The target was a transposase IS200-like domain-containing protein from Bacteroidota, possibly a single domain of it. Its site comprised helices and adjoining loops in the C-terminal part of the chain.

Target sequence: MSENYKVIDSTVPTFITITVVDWVDLLVRPNYCSILDESLNYCIKEKGLSVHAYVYMTSHIHLIVTAFDGELQNVIRDFKKFTSKKLVQAIKEHPESRREWLLRKFSFEAQKSGRAKNYKVWQDGFHPVILDTLEKIEQRLKYIHYNPVEAEIVFHERDYVNSSYRNYEEDNTVFCNVNVEPLWQSVYINRVANALFSSHK

Starting 86-residue minibinder: MKKNNQLSFELSQMLIRLLKKMKKNGVSKEEALEIVNMIIEVYQRGPSDEDMAKIVKYVKEYENGNLEALTKLKKFLIKLLEEMRQ

Predicted starting complex, target first:
Amino acid sequence: MSENYKVIDSTVPTFITITVVDWVDLLVRPNYCSILDESLNYCIKEKGLSVHAYVYMTSHIHLIVTAFDGELQNVIRDFKKFTSKKLVQAIKEHPESRREWLLRKFSFEAQKSGRAKNYKVWQDGFHPVILDTLEKIEQRLKYIHYNPVEAEIVFHERDYVNSSYRNYEEDNTVFCNVNVEPLWQSVYINRVANALFSSHK
Amino acid sequence: MKKNNQLSFELSQMLIRLLKKMKKNGVSKEEALEIVNMIIEVYQRGPSDEDMAKIVKYVKEYENGNLEALTKLKKFLIKLLEEMRQ
Repeated sequence: MSENYKVIDSTVPTFITITVVDWVDLLVRPNYCSILDESLNYCIKEKGLSVHAYVYMTSHIHLIVTAFDGELQNVIRDFKKFTSKKLVQAIKEHPESRREWLLRKFSFEAQKSGRAKNYKVWQDGFHPVILDTLEKIEQRLKYIHYNPVEAEIVFHERDYVNSSYRNYEEDNTVFCNVNVEPLWQSVYINRVANALFSSHK
Repeated sequence: MKKNNQLSFELSQMLIRLLKKMKKNGVSKEEALEIVNMIIEVYQRGPSDEDMAKIVKYVKEYENGNLEALTKLKKFLIKLLEEMRQ
């Protein structure tokens, strides 16, 4: 059917990776990251997505997510489709020294894939990993927030703007652009309950 | 006291297991939510270690097949909340 149909229970936290074609370092400018912020918040508001953690690296993003009003793969497909369109538009319309090279690259990747479209920004799939134990959740939450430190972009997780690390700090005074629902919140438990009892019996 | 509706990881996992068990045993959505939300409210109001241990004990007994433990848990939560809301 479509790719990556491994997510059977969208109410279980799932770690996903969405990668720019050929690992191009597209996401180095704030305006591209703002497009991701807006699109995640739209999916949260309108498509039943909960984002528990995120990070935008230069060539890929990681999320920990659940979906309560639909299937996760469909929400992620829509997110990729929308952001691909918006990112290409931003490359064309805003200051970008790599414009010609990026558009040629994404056009080539669309041709190479054999799909009827002008540009391809994201690799196919989203690489779901089900986080059905405490140990798996803790490991992936730490990984997602430490990733910019491990990549030597910042010295401490709190210094990286494009992650959910600040959403997990008790005295967070920094504005957070994505409406993250941290794990261990009472509202999350109520959402799990609703999902469990809303299925056929 | 607890802030920002934050739960401990251990409590969150207990509540998820309890929800799954209640669904498996045919508890209504309304009663399941009522019980879970009472546990959350007790936790947020700062229960004694003894009261929290008793809640955990009833949940474990219910998980292990003692169906009456859920009724006992609900009664305990109601009484505890009446005292705590004063």

All structures and binding outcomes were in silico predictions from a model of the interface, not measurements. Initially, the binder's first helix lay across target Leu134, Trp184, Ile189, Ala193 and Leu196, while its second reached target Asn190, Asn194 and Phe197.

In the first step, computed scoring placed Ser8 to Phe with Val27 to Trp below the starting design. Binder Ser8, in the first helix, had grazed target Trp184, and Val27, in a loop, had grazed target Phe197. The variant had no reliable pose, so neither bulky replacement could be singled out.

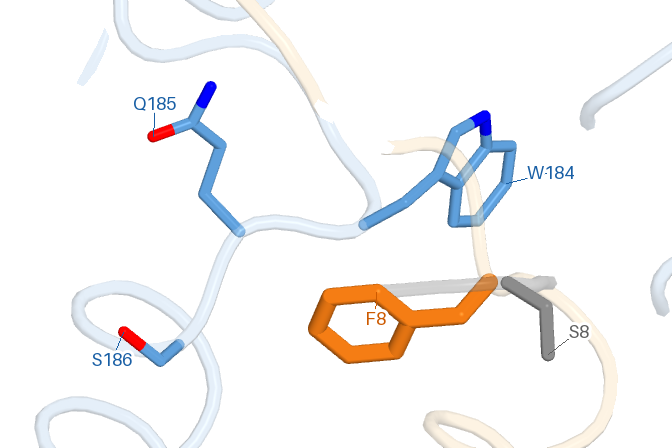
Ser8 to Phe overlaid on the earlier pose near target Trp184, Gln185 and Ser186, with the old side chain gray, the new orange and target residues blue. Each close-up shows one of several predicted models, with close polar atoms joined by dashes; the description keeps to bonds found in a majority of the models.

For the Gln13 to Tyr variant, predicted affinity rose. In the first helix, glutamine had only brushed target Ile137, whereas tyrosine packed against target Asp132, Thr133 and Leu134 and hydrogen-bonded to the Asp132 backbone. A ring tipped with a hydroxyl probably suited this mix of nonpolar surface and exposed backbone. The mutation was kept.

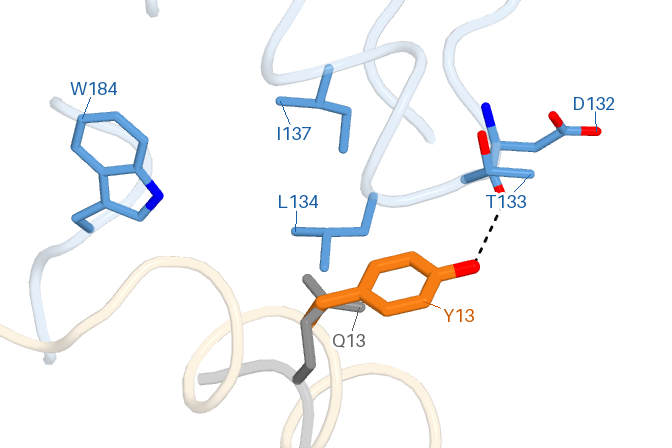
Gln13 to Tyr beside target Asp132, Thr133, Leu134 and Ile137.

Asn5 to Phe with Ser12 to Asn produced looser predicted binding than the best design so far. In the first helix, Asn5 had shared a backbone hydrogen bond with target Ser186, and Ser12 had lightly touched target Leu183, Trp184 and Ile189. No dependable pose emerged to explain the decline.

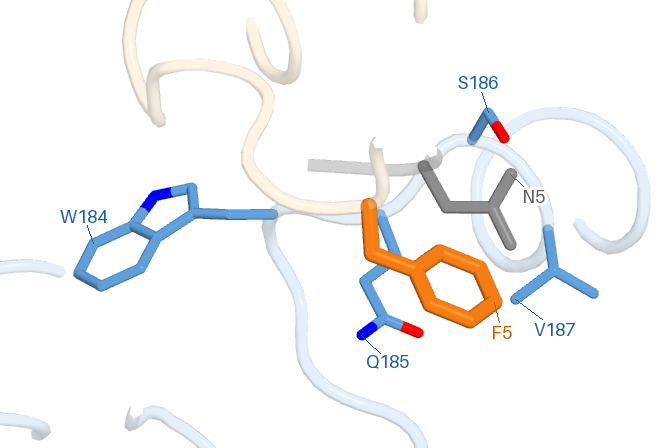
Asn5 to Phe overlaid on the earlier pose near target Trp184 through Val187.

Tyr13 to Asn was predicted to make a weaker binder. The variant could not be placed with confidence, but the short amide presumably could not both cover target Leu134 and reach the Asp132 backbone as tyrosine had.

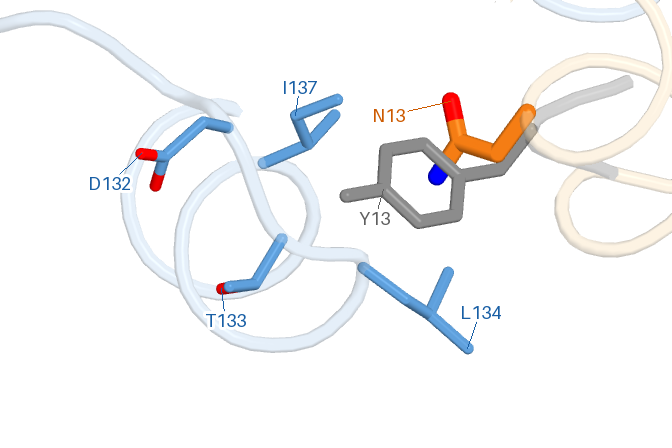
Tyr13 to Asn near target Asp132, Thr133 and Leu134.

Computed scoring put Ser8 to Arg with Lys20 to His level with the best design so far, and the pair was not adopted. Arg8 packed against target Trp184. Farther along the first helix, His20 still met target Leu196 but lacked lysine's salt bridge to target Asp9 and hydrogen bond to Thr11. Binder Leu7 also lost its backbone bond to target Trp184, so gains and losses may have cancelled.

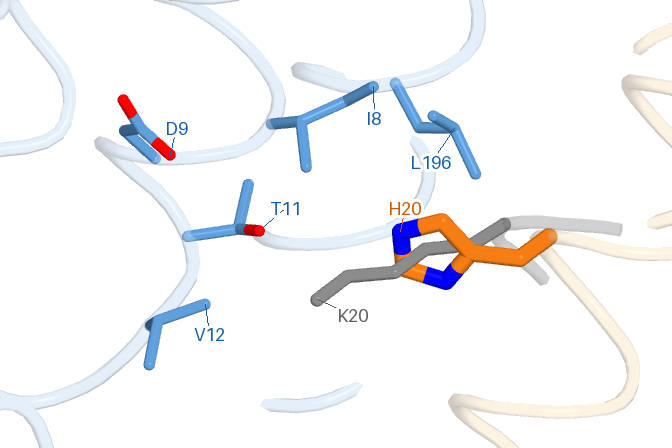
Lys20 to His with target Asp9, Thr11 and Leu196.

With Leu7 to Met and Ile16 to Met, expected affinity fell. These first-helix residues had rested on target Trp184 through Ser186 and on Tyr188, Ile189 and Val192, respectively. Flexible methionines may have fitted less snugly than branched side chains, although no trustworthy pose was available to show it.

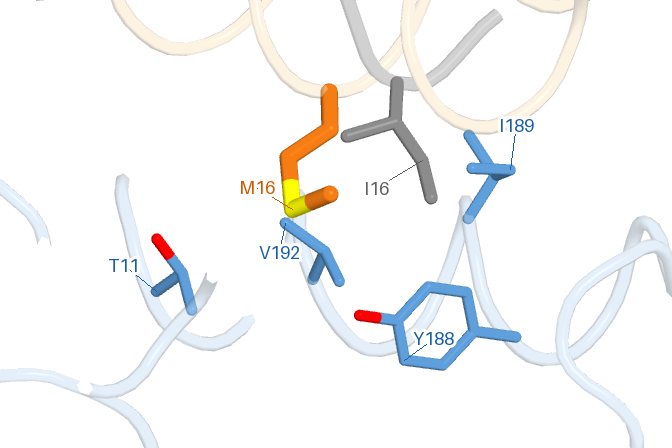
Ile16 to Met near target Tyr188, Ile189 and Val192.

Leu7 to Tyr with Phe9 to Tyr gave looser modelled binding. Leu7 had lain along target Trp184, and nearby binder Phe9 against target Leu134, Ile137, Glu138 and Trp184. Extra bulk or a buried hydroxyl could have interfered, but the variant's pose was uncertain.

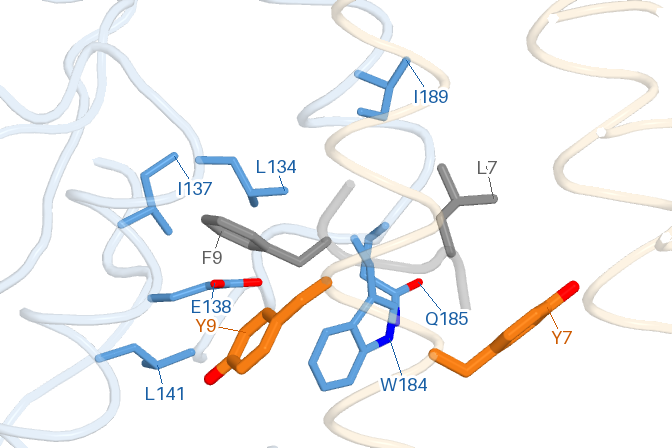
Phe9 to Tyr and Leu7 to Tyr around target Leu134, Ile137, Glu138 and Trp184.

The variant carrying Phe9 to Leu and Lys20 to His was a stronger predicted binder, and both mutations were carried forward. Leu9 retained target Leu134, Ile137 and Glu138 but left Trp184. His20 packed against target Ile8 and Leu196, giving up lysine's polar bonds. A smaller hydrophobic residue at position 9 may have fitted better, though neither mutation was tested alone.

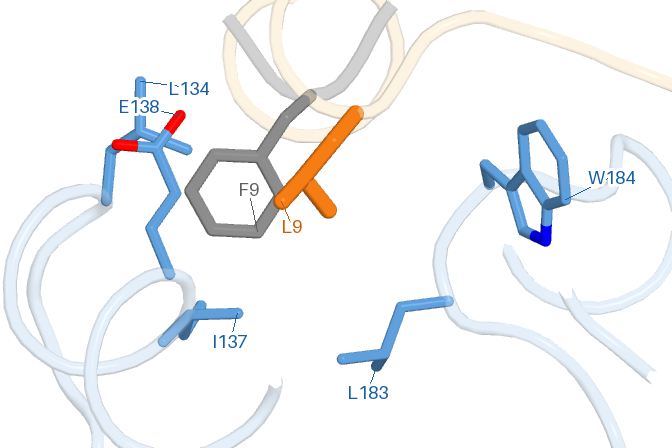
Phe9 to Leu with target Leu134, Ile137, Glu138 and Trp184.

Scoring of Ile16 to Val in the model placed it about level with the best design so far, and isoleucine stayed. Valine, one carbon shorter, kept contact with target Val192 but lost Tyr188 and Ile189, suggesting that those two contacts contributed little from this position.

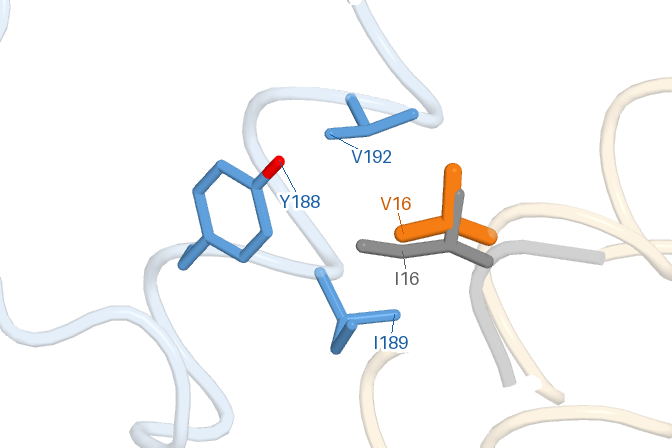
Ile16 to Val beside target Tyr188, Ile189 and Val192.

For Glu10 to Ala with Tyr13 to Gln, predicted affinity fell sharply. Alanine removed a first-helix negative charge close to target Glu138, but also most of the packing against Leu134. Gln13 still touched target Leu134 and Ile137 but lost Thr133 and the Asp132 backbone bond. These losses apparently outweighed any relief from charge repulsion.

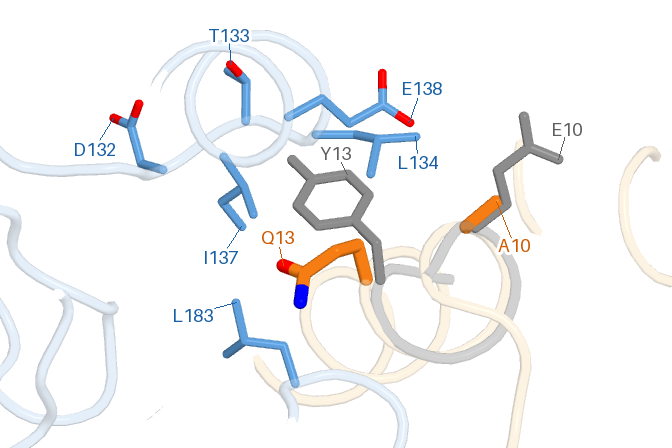
Tyr13 to Gln and Glu10 to Ala near target Asp132, Leu134 and Glu138.

Tyr13 to Gln with Lys54 to Gln loosened predicted binding. Position 54, in the binder's third helix, had no stable target contact before or after. Gln13 again lost target Thr133 and the Asp132 bond, making removal of the tyrosine the likelier cause.

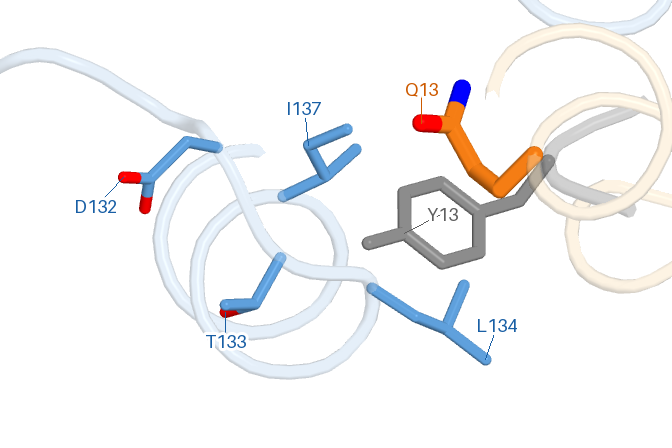
Tyr13 to Gln beside target Asp132, Thr133, Leu134 and Ile137.

Ser8 to Arg with Leu33 to Lys made a far stronger predicted binder, which became the best design so far. Arg8 packed against target Trp184, plausibly helped by the attraction between a cation and an aromatic ring. In the second helix, Leu33 had met only target Ala193, whereas Lys33 also packed against Asn190 and hydrogen-bonded to Asn194, as suited a long chain with a polar tip.

The start of the first helix also changed partners. Binder Asn5 and Leu7 lost their backbone bonds to target Ser186 and Trp184, and Asn5 instead bonded to target Glu169 and the Tyr168 backbone while packing against Trp184. Arg8 had brought no net gain in its earlier pairing, and the credit here could not be divided.

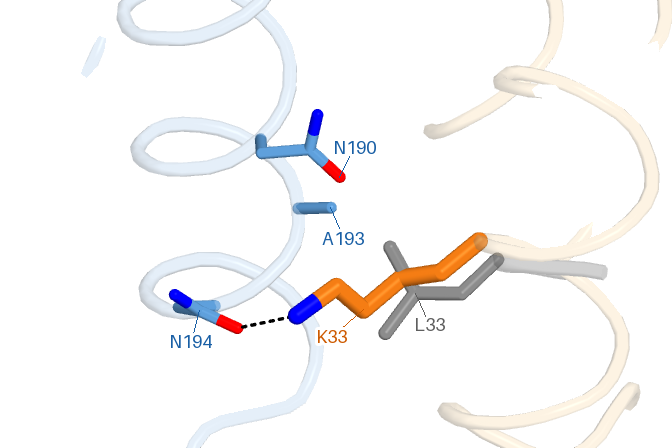
Leu33 to Lys with target Asn190, Ala193 and Asn194.

Computed scoring placed Asn5 to Phe with Arg8 to Tyr far below the best design so far. Phe5 packed against target Leu141, Tyr168 and Trp184 but lost both of asparagine's hydrogen bonds, while Tyr8 met Trp184 without a positive charge. Binder Tyr13 also lost its bond to target Asp132, and Glu10 its contact with target Leu134. Aromatic packing seemed a poor substitute for the polar interactions.

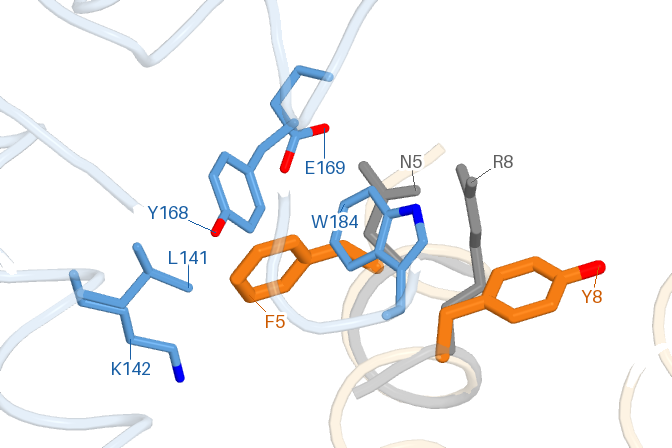
Asn5 to Phe and Arg8 to Tyr near target Leu141, Tyr168, Glu169 and Trp184.

For the Leu19 to Ile variant, modelled affinity dropped. Both side chains met target Ala193 from the first helix. Binder Lys33 lost its own contact with that alanine, while binder Gln6 gained a hydrogen bond to target Glu138. The contacts did not clearly explain the result, although branching near the backbone generally suits helices less well.

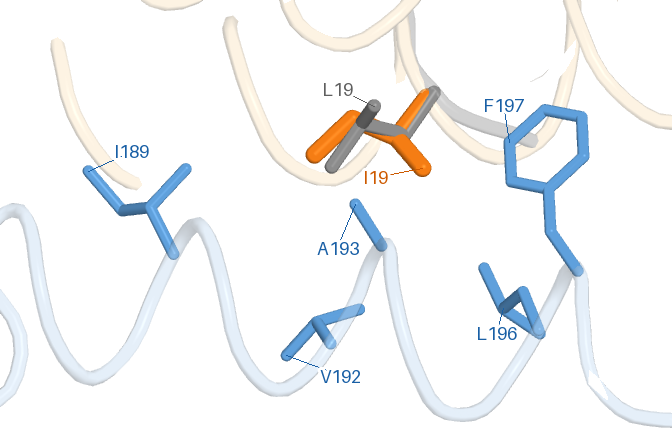
Leu19 to Ile among target Ile189, Val192, Ala193 and Leu196.

Arg8 to Ser with Tyr13 to Gln produced much looser predicted binding. Ser8 lost hold of target Trp184, and Gln13 kept only target Leu134. Binder Asn5 and Leu7 resumed their original backbone bonds, with Asn5 leaving target Tyr168 and Glu169. Because Lys33 was still present, this reversal suggested that Arg8 had supported the newer arrangement.

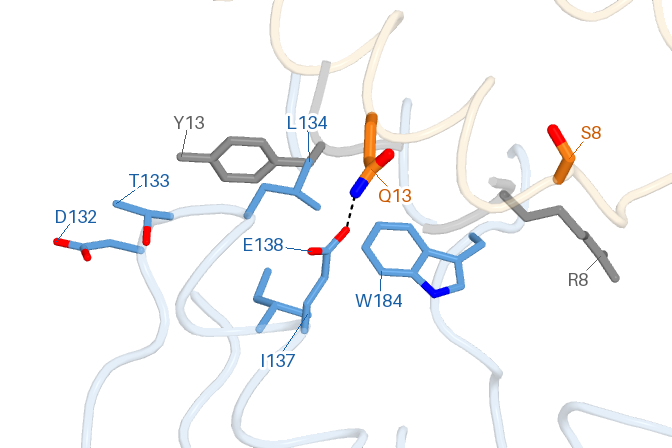
Tyr13 to Gln and Arg8 to Ser near target Asp132, Leu134 and Trp184.

The variant with Lys2 to Asp and Lys33 to Tyr was a weaker predicted binder. Near the binder's N-terminus, Lys2 had skimmed target Glu169, and aspartate put a like charge beside it. Tyr33 retained target Ala193 and bonded to the side chain and backbone of Asn194, but left Asn190. Binder Lys29 and Asn37 also lost contacts with target Asn194 and Asn190, respectively. Repulsion, crowding by the ring, or both could have been responsible.

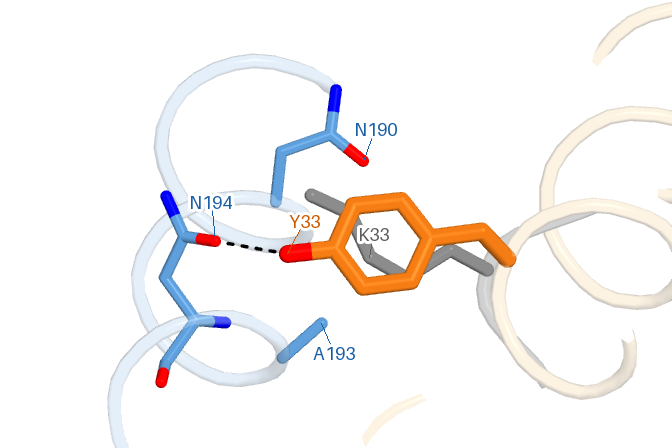
Lys33 to Tyr with target Asn190, Ala193 and Asn194.

The best design overall came from the twelfth step and carried Ser8 to Arg, Phe9 to Leu, Gln13 to Tyr, Lys20 to His and Leu33 to Lys. It had a confidently modelled interface and was predicted to bind far better than the starting design.

Final sequence: MKKNNQLRLELSYMLIRLLHKMKKNGVSKEEAKEIVNMIIEVYQRGPSDEDMAKIVKYVKEYENGNLEALTKLKKFLIKLLEEMRQ

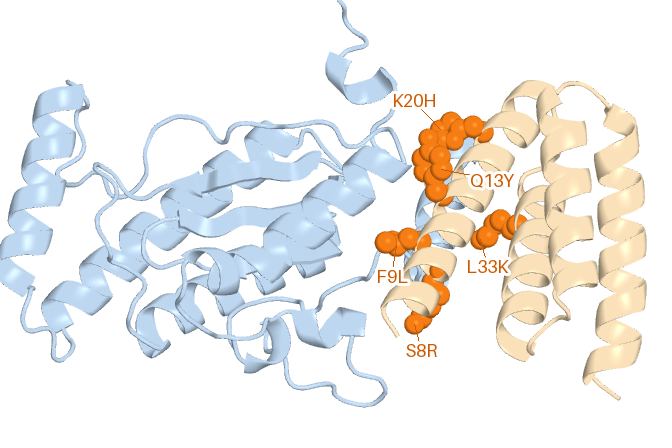
The final complex, with the target pale blue, the binder pale orange and side chains differing from the start as orange spheres.

The predictions most clearly favored tyrosine at binder position 13, covering target Thr133 and Leu134 and bonding to the Asp132 backbone. In combination, they favored Arg8 against target Trp184, Asn5 bonding to target Tyr168 and Glu169, and a long, polar-tipped Lys33 across target Asn190, Ala193 and Asn194. Aliphatic side chains suited the nonpolar surface: Leu9 at target Leu134, isoleucine or valine at position 16 against target Val192, and Leu19 at target Ala193. Binder His20 and Lys23 covered target Leu196.

The predictions disfavored amides at binder position 13 and isoleucine at 19. On the less certain evidence of paired mutations, they also argued against aromatic residues at positions 5, 7, 8 and 33, and against an acidic residue at position 2 beside target Glu169.